# Designing a minibinder for a pentapeptide repeat protein

The target is a pentapeptide repeat-containing protein from Bacteroidota, or possibly one domain of it. The binding site lies in loops near the start of the chain, where leucines are mixed with polar and charged residues.

Target sequence: MPYDNLIGVSLDNLNLHRAELENTNLSTSSLIDSNLRGAFLYNASLERCNLQGTNLITADLRKTNLVQANLKGCLANFALFNEANLENANLIDANVDGTDFQGAVLRGAIMKCYHLDKANFKNSIFDDKTVWPDNFDAIQKGAIKV

The binder is a helical miniprotein of 73 residues.

Starting design: DEDIKKIIKIFEEAIKNNESGEEVLSKLSKKQIKLFKKYFFPILEKIMSKMGSVELKKKAFELVVDVKTLSRQ

In silico complex, binder last:
């Protein structure tokens, strides 16, 4: 199903708790400090979005396009990123306690997150450009190096 | 489509009058709710395009999305 494009809009500091945004194209939009707790973003495009400080606790981001998204400092506790594309995304200081990255594409992503040891990386994909914290063994956690 | 135009007008007036998502939802017929869900993205984009400021675009986005959330199956 084709998406209509809502590019380049400022949606900062909005309350989008449990919002139904499946298949939405929000590429290049800003969502800084917005509340997306429990939101439904399955198959949405958030490519190059600014999600800095966004509350994504329990959000469904499965199969989202998050290529080059800025997720710095977001709260992703228990969020679902299964099969999401996080290529070159920035997750510095994100909280990923209980986050599910199974099957996610993490090539080039900056994964200097809090609580990585409590996230699920089974069958996720990373490469030499992916940045992990010191002493984190992504392969031991089930990620696949490509 | 005349129902799509009516839906858009309802949202435009709601944004002007600072109405809640519940107030907007109450003004939509069952047919209009079905059309709103089916054509959600074109409708959202059209409403957003009619807003002349960043603040009005934010208001429109939040309201339209809130109505879809409230209308869930």

All structures and outcomes here come from computation, and none is measured. Each variant edits the binder and is compared with the current lead, the best design up to that point, beginning with the starting design.

## Helices 4 and 5 against the target's loops

What does Lys58Asn do in helix 5?

Prediction: Predicted affinity decreases, and the edit is dropped. The binder's Lys58 lies against the target's Ser10, Leu11 and Leu14 and hydrogen-bonds to the backbone of its Asp12. Asparagine is probably too short to do both jobs, though the variant has no reliable bound structure to confirm this.

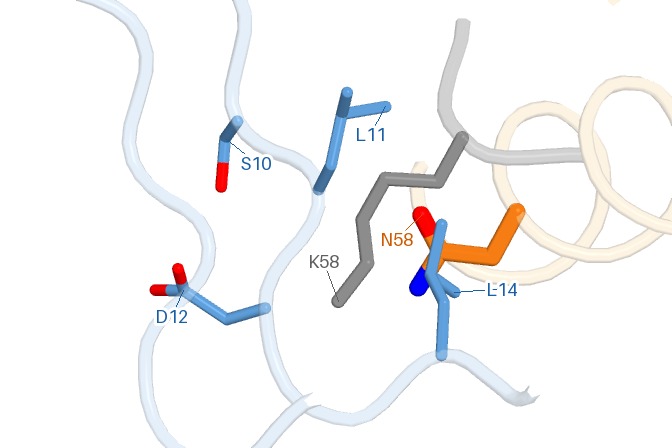
Lys58Asn is shown with the old side chain in gray, the new one in orange, and target Ser10, Leu11, Asp12 and Leu14 in blue. Dashes in these pictures mark polar contacts in a single prediction; the discussion ignores those that don't recur across predictions.

How do Lys58Gln and Thr69Arg fare together in helix 5?

Prediction: They bring a predicted loss, and neither is kept. Both original residues hydrogen-bond to the target's backbone, Lys58 at Asp12 and Thr69 at Glu20. Glutamine, like asparagine, lacks lysine's charge and full reach, but the variant's placement is uncertain and either edit could be responsible.

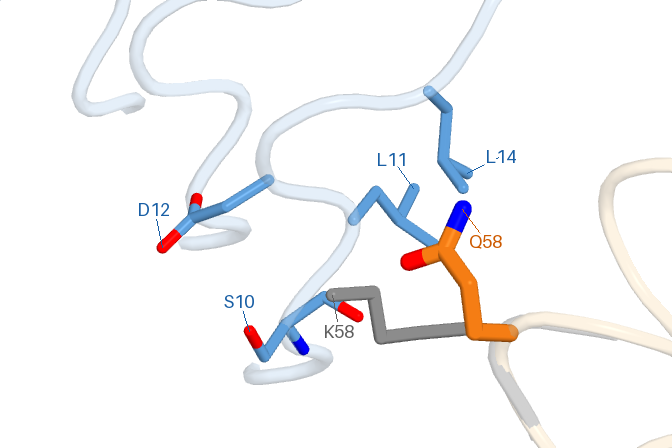
Lys58Gln is overlaid on the earlier design's pose, beside target Ser10, Leu11, Asp12 and Leu14.

What follows from Pro42Lys in helix 4 and Arg72Lys in helix 5?

Prediction: Predicted affinity stays about the same, so the current lead stands. Binder position 42 makes no lasting contact with either side chain. Lys72 rests against the target's Glu20, as the arginine does, and adds a salt bridge to it without evident net benefit.

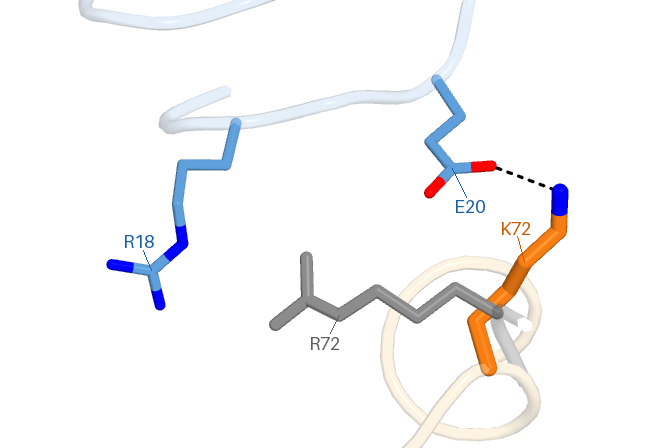
Arg72Lys appears with target Arg18 and Glu20.

What happens with Phe41Trp and Met48Arg in helix 4, plus Phe61Leu and Arg72Met in helix 5?

Prediction: The result is a predicted loss, and the set is discarded. In the current lead, Phe41 meets the target's Tyr3, Asn23 and Thr24, Met48 its Leu6, and Arg72 its Glu20. Binder Phe61 nestles among target Leu6, Leu11, Leu16 and Leu26. Replacing that ring and bringing a charge toward Leu6 could both spoil hydrophobic packing, but the new contacts cannot be modelled reliably.

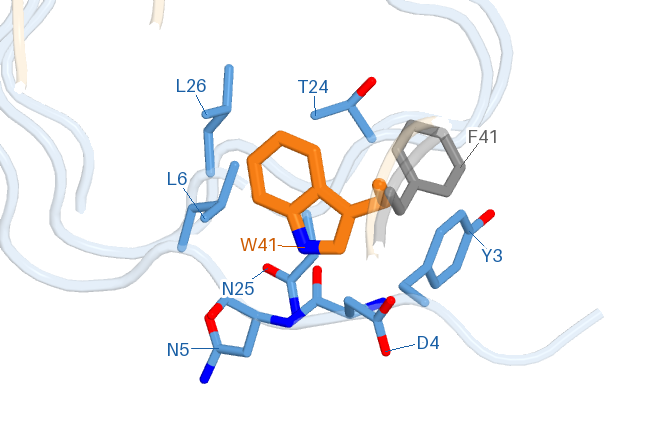
Phe41Trp is overlaid on the earlier design's pose, near target Tyr3 to Leu6 and Thr24 to Leu26.

What is the effect of Thr69Pro in helix 5?

Prediction: Predicted affinity decreases, and threonine stays. Binder Thr69 hydrogen-bonds to the backbone of target Glu20. Proline cannot donate a hydrogen bond and tends to distort helices, either of which may explain why the variant finds no convincing fit.

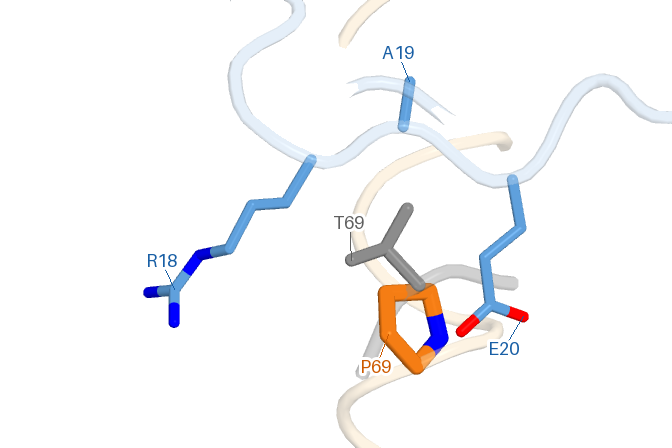
Thr69Pro is drawn beside target Arg18, Ala19 and Glu20.

How does Glu45Gln in helix 4 compare?

Prediction: Modelled binding hardly changes, and the edit is not adopted. The binder's glutamate leans on target Leu6. Glutamine keeps that contact, adds the target's Tyr3 and hydrogen-bonds to its Pro2 backbone, while binder Phe61 picks up target Leu21. Extra contacts do not necessarily yield a predicted gain.

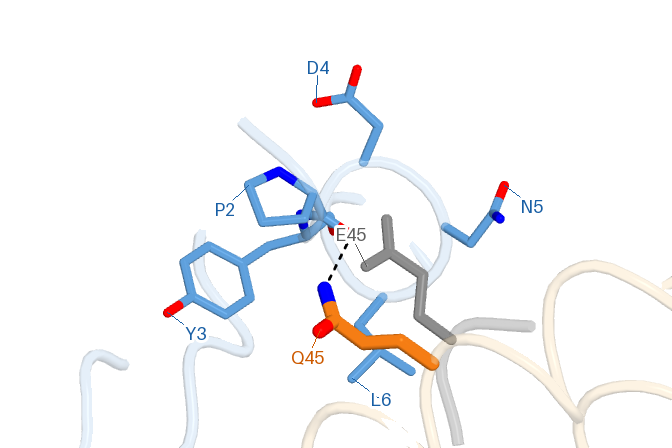
Glu45Gln is shown along the target stretch from Pro2 to Leu6.

What comes of Leu44Ile in helix 4 with Lys58Thr, Phe61Trp and Glu62Thr in helix 5?

Prediction: A predicted loss leaves the current lead in place. The edits affect the packing of binder Leu44 on target Leu6, the seat of binder Phe61 among the leucines, and the bonds from binder Lys58 and Glu62 to the target backbone at Asp12 and Asn15. The threonines may be too short and the tryptophan too bulky, but no edit is isolated and the bound arrangement is unclear.

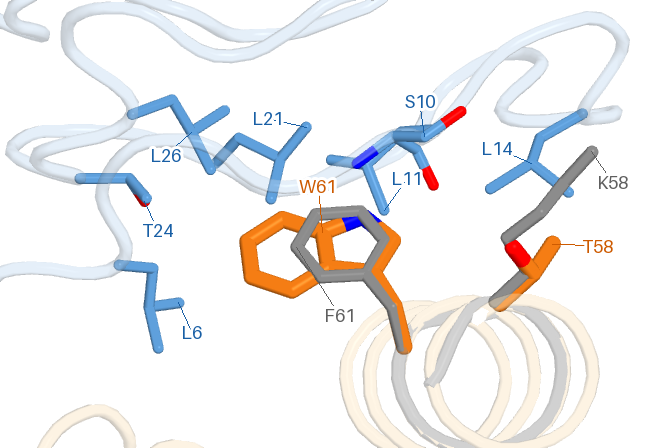
Phe61Trp and Lys58Thr are overlaid on the earlier design's pose, among target residues including Leu6, Leu11, Leu14 and Leu21.

What about Phe41His and Glu45Met in helix 4, with Phe61Met and Arg72Asp in helix 5?

Prediction: Predicted affinity decreases, and none is retained. The binder gives up the phenyl rings that meet the target's Tyr3 and leucine cluster, and Asp72 could repel target Glu20, against which the arginine rests. These are only plausible causes, since the variant cannot be placed with confidence.

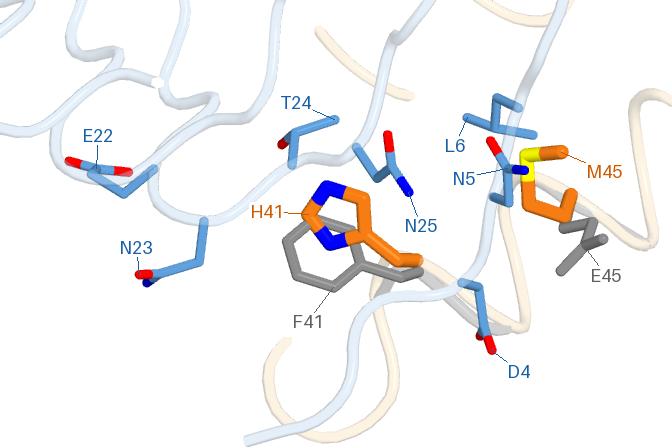
Phe41His and Glu45Met are overlaid on the earlier design's pose, near target Asp4 to Leu6 and Glu22 to Asn25.

## Helix 5 and the target's backbone

What does Thr69Asn do?

Prediction: There is no clear predicted change, so threonine remains. The binder's hydrogen bond moves from the backbone of target Glu20 to that of His17. Elsewhere, binder Phe61 trades target Leu26 for Leu21, and binder Val65 loses Leu21. The exchanges appear roughly to cancel.

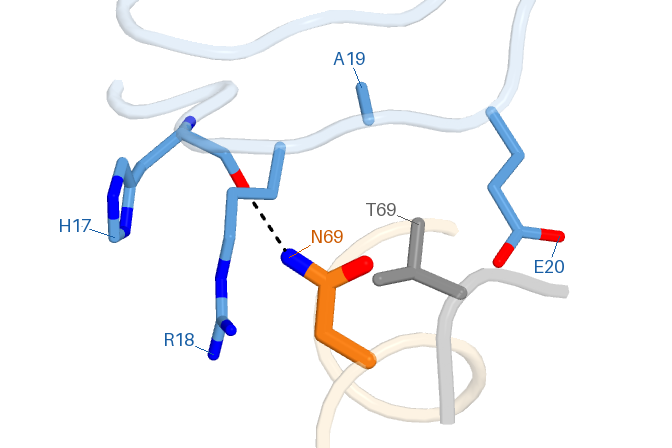
Thr69Asn appears with target His17, Arg18, Ala19 and Glu20.

How does Asp66Asn fare, about one helical turn away?

Prediction: It gives a predicted gain and becomes the current lead. Binder Asp66 has no consistent partner on the target, whereas Asn66 hydrogen-bonds to the backbone of target Asn15. The side chains are similar in size, but the neutral amide can donate a hydrogen bond and the charged carboxylate cannot, which may account for the difference.

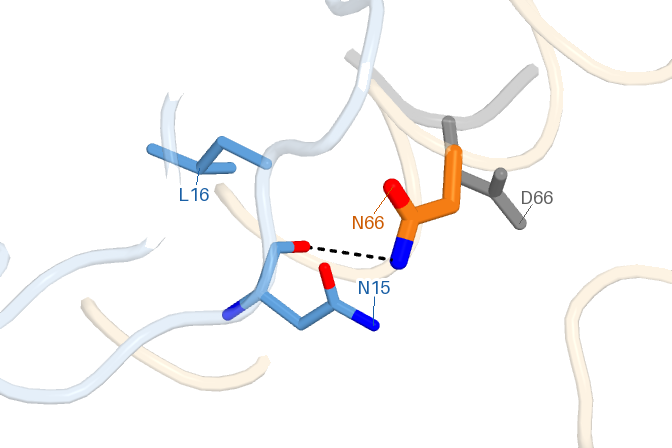
Asp66Asn is drawn beside target Asn15 and Leu16.

## The helix 4 face and its surrounding helices

What happens with Lys37Arg in helix 3 and Glu45Val in helix 4?

Prediction: Predicted affinity increases, and both edits carry forward. Binder Lys37 makes no stable contact, while arginine forms a salt bridge with target Glu20. Binder Glu45 at this stage touches target Tyr3 and Asn5, and valine keeps only Tyr3. The new charge pair may help, as may a nonpolar neighbour for the tyrosine ring, but their effects cannot be separated.

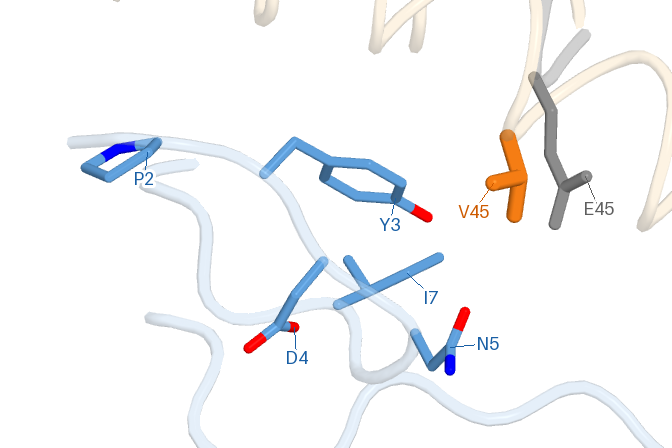
Glu45Val is shown with target Pro2, Tyr3, Asp4, Asn5 and Ile7.

What follows from Asp3Glu in helix 1, Ser49Gly in helix 4 and Thr69Ala in helix 5?

Prediction: A predicted gain brings all three into the current lead. The contacts do not explain it. Binder positions 3 and 49 do not engage the target before or after, and Thr69 by now only grazes the target's His17 to Glu20, much as alanine does. Alanine's preference for helices is one possible contribution.

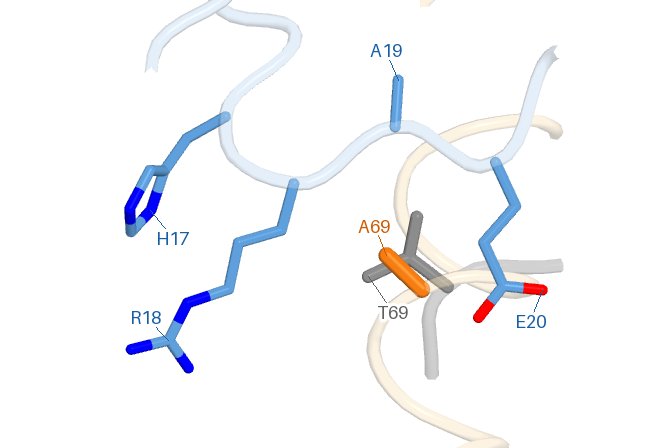
Thr69Ala appears beside the target stretch from His17 to Glu20.

What is the effect of Phe41Leu in helix 4?

Prediction: Predicted affinity increases, and leucine is kept. The binder's phenylalanine at this point lies against target Asn5 and Leu6, whereas leucine meets Leu6 alone. The smaller hydrophobic side chain may simply sit more comfortably against this loop.

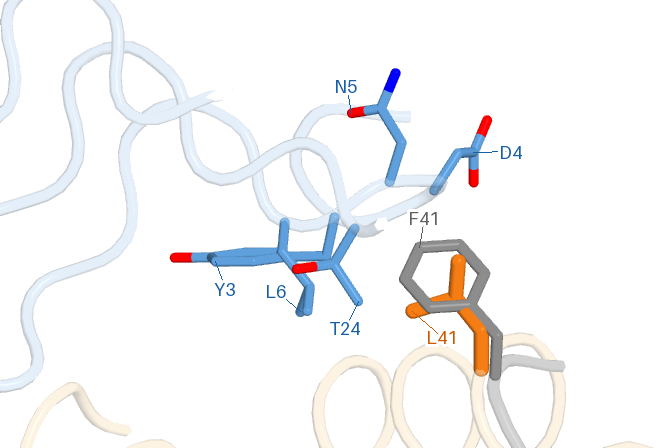
Phe41Leu is drawn with target Tyr3 to Leu6 and Thr24.

How does Leu44Val compare, in the same helix?

Prediction: Expected binding is about level, and leucine stays. The shorter valine loses the contact with target Leu6. Meanwhile binder Phe40 settles against target Leu21, and binder Lys68 hydrogen-bonds to the backbone of target Glu20, which may compensate.

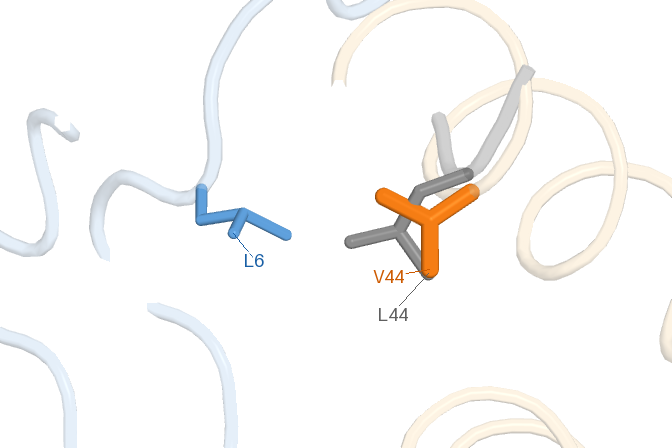
Leu44Val is shown with target Leu6.

What does Glu22Asp do in helix 2?

Prediction: Predicted affinity is essentially unchanged, and the edit is left behind. Neither side chain holds a contact with the target, so shortening this binder residue while keeping its charge probably matters little to the interface.

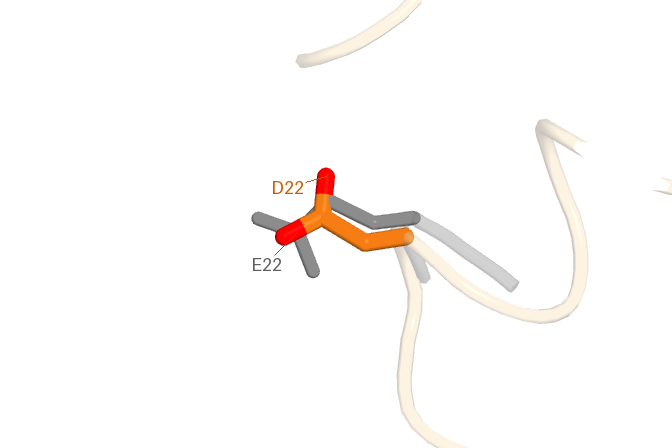
Glu22Asp is shown with no target residue near enough to draw.

What comes of Ile8Val in helix 1, Phe36Leu in helix 3, and Val54Glu and Lys57Ala in helix 5?

Prediction: Together they yield a predicted gain, and the variant becomes the current lead. Binder positions 8 and 36 make no lasting contacts, and position 54 only brushes target Ser10 either way. Ala57, unlike the lysine, sits against target Tyr3, which binder Met48 now reaches too. Binder Phe40 gains target Leu21, and binder Lys68 swaps its salt bridge with target Glu20 for a bond to that residue's backbone. A small residue at 57 may make room for the tyrosine, though no edit is tested alone.

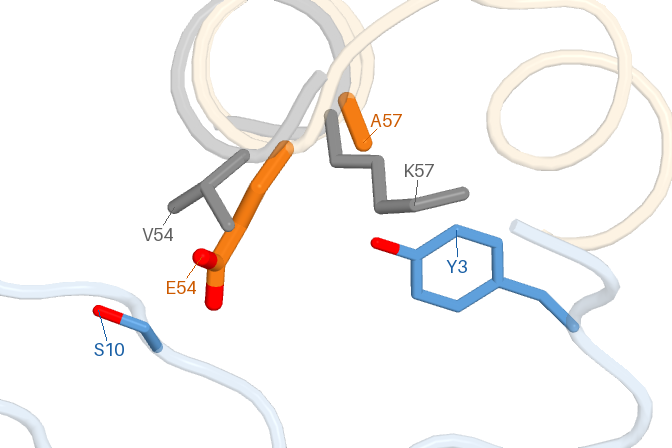
Val54Glu and Lys57Ala appear with target Tyr3 and Ser10.

How does Phe40His fare in helix 4?

Prediction: Predicted affinity decreases, so phenylalanine remains. Binder Phe40 presses against target Leu21, while histidine only skims that residue and the adjacent Glu20. Its smaller, more polar ring is probably a poorer partner for leucine.

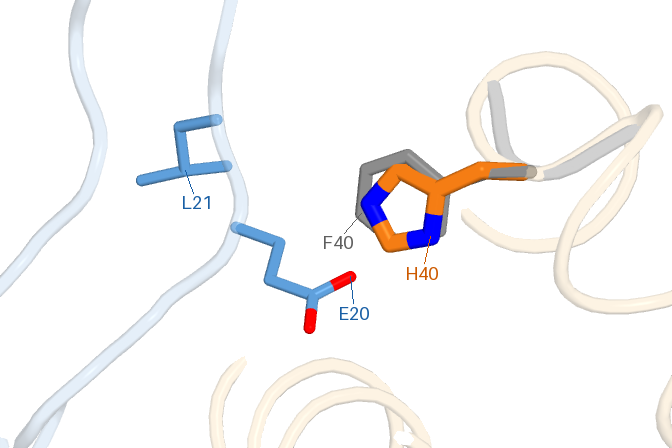
Phe40His is drawn beside target Glu20 and Leu21.

What about Leu41Ile, one residue along?

Prediction: It brings neither a clear predicted gain nor a loss, and leucine is retained. Binder Leu41 rests on target Leu6, whereas isoleucine touches the target's Leu6 and Thr24 only lightly. The position seems to tolerate looser packing from a nonpolar side chain of the same size.

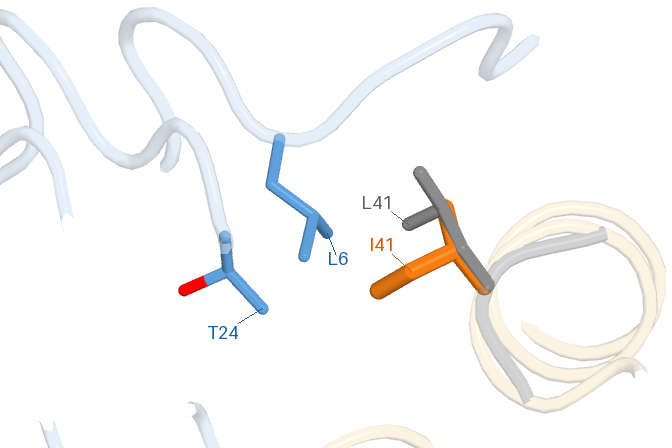
Leu41Ile is shown with target Leu6 and Thr24.

What happens with Leu41Tyr in helix 4, Met51Ile in the following loop and Glu62Gln in helix 5?

Prediction: The predicted loss is large, and the edits are discarded. Binder Tyr41 keeps target Leu6, adds the target's Thr24 and Asn25, and hydrogen-bonds to its backbone at Leu6 and Asn25. However, binder Phe40 loses target Leu21, and position 51 loses a faint touch on target Met1. Binder Gln62 preserves the glutamate's contacts with target Leu14 and the Asn15 backbone. The bulky tyrosine may displace helix 4, in keeping with leucine's advantage over phenylalanine here, but the other edits could contribute.

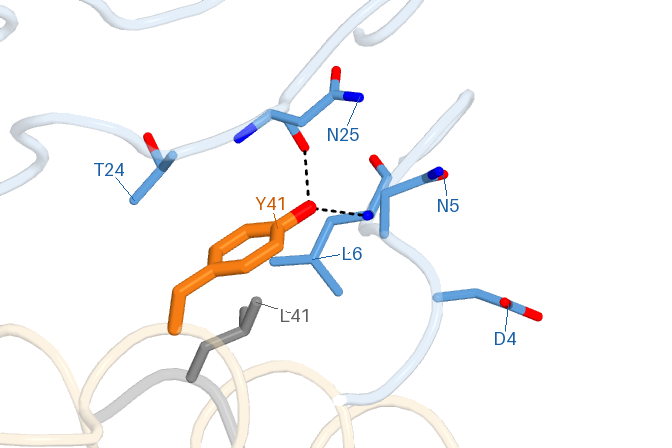
Leu41Tyr appears with target Asp4, Asn5, Leu6, Thr24 and Asn25.

## The whole interface

The best design overall is the variant that introduces Ile8Val, Phe36Leu, Val54Glu and Lys57Ala. It also carries Asp3Glu, Lys37Arg, Phe41Leu, Glu45Val, Ser49Gly, Asp66Asn and Thr69Ala. Its predicted gain over the starting design is large, and its interface is modelled with confidence.

Final design: DEEIKKIVKIFEEAIKNNESGEEVLSKLSKKQIKLLRKYFLPILVKIMGKMGSEELAKKAFELVVNVKALSRQ

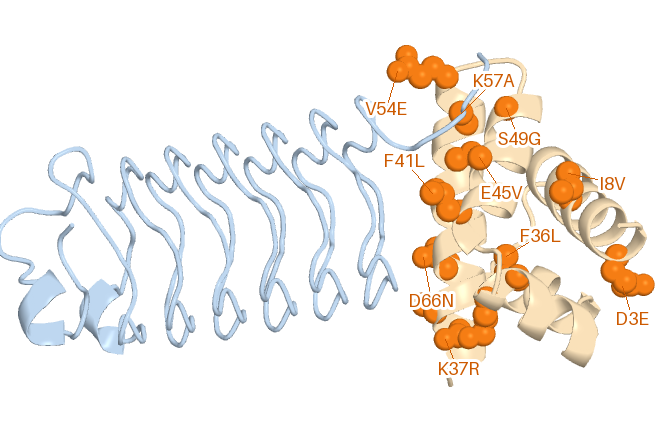
The final complex is shown with the target in pale blue, the binder in pale orange, and side chains that differ from the start as orange spheres.

The predictions favor a hydrophobic binder face over the target's leucines. Binder Phe61 sits among target Leu6, Leu11, Leu16 and Leu21, supported by binder Phe40 on Leu21, Val65 on Leu16, and Leu41, Leu44 and Met48 on Leu6. Position 41 does best with a medium aliphatic side chain, leucine or isoleucine, and position 44 tolerates valine. Around target Tyr3, the favored design places the nonpolar Val45, Met48 and Ala57.

Around this core, the predictions favor long polar side chains that reach the target's backbone: binder Lys58 to target Asp12, Glu62 to Asn15, and Lys68 to Glu20. Positive residues at binder positions 37 and 72 pair with the charge of target Glu20. Asparagine is preferred to aspartate at binder position 66, although its hydrogen bond is not among the final design's contacts.

The predictions argue against asparagine at binder position 58, histidine at 40 and proline at 69. Other short replacements for Lys58, any tested replacement of Phe61, and large rings at 41 also accompany predicted losses, though only alongside other edits. Added hydrogen bonds do not by themselves ensure a predicted gain, so the safer course is to seek them while preserving the packing on the target's leucines.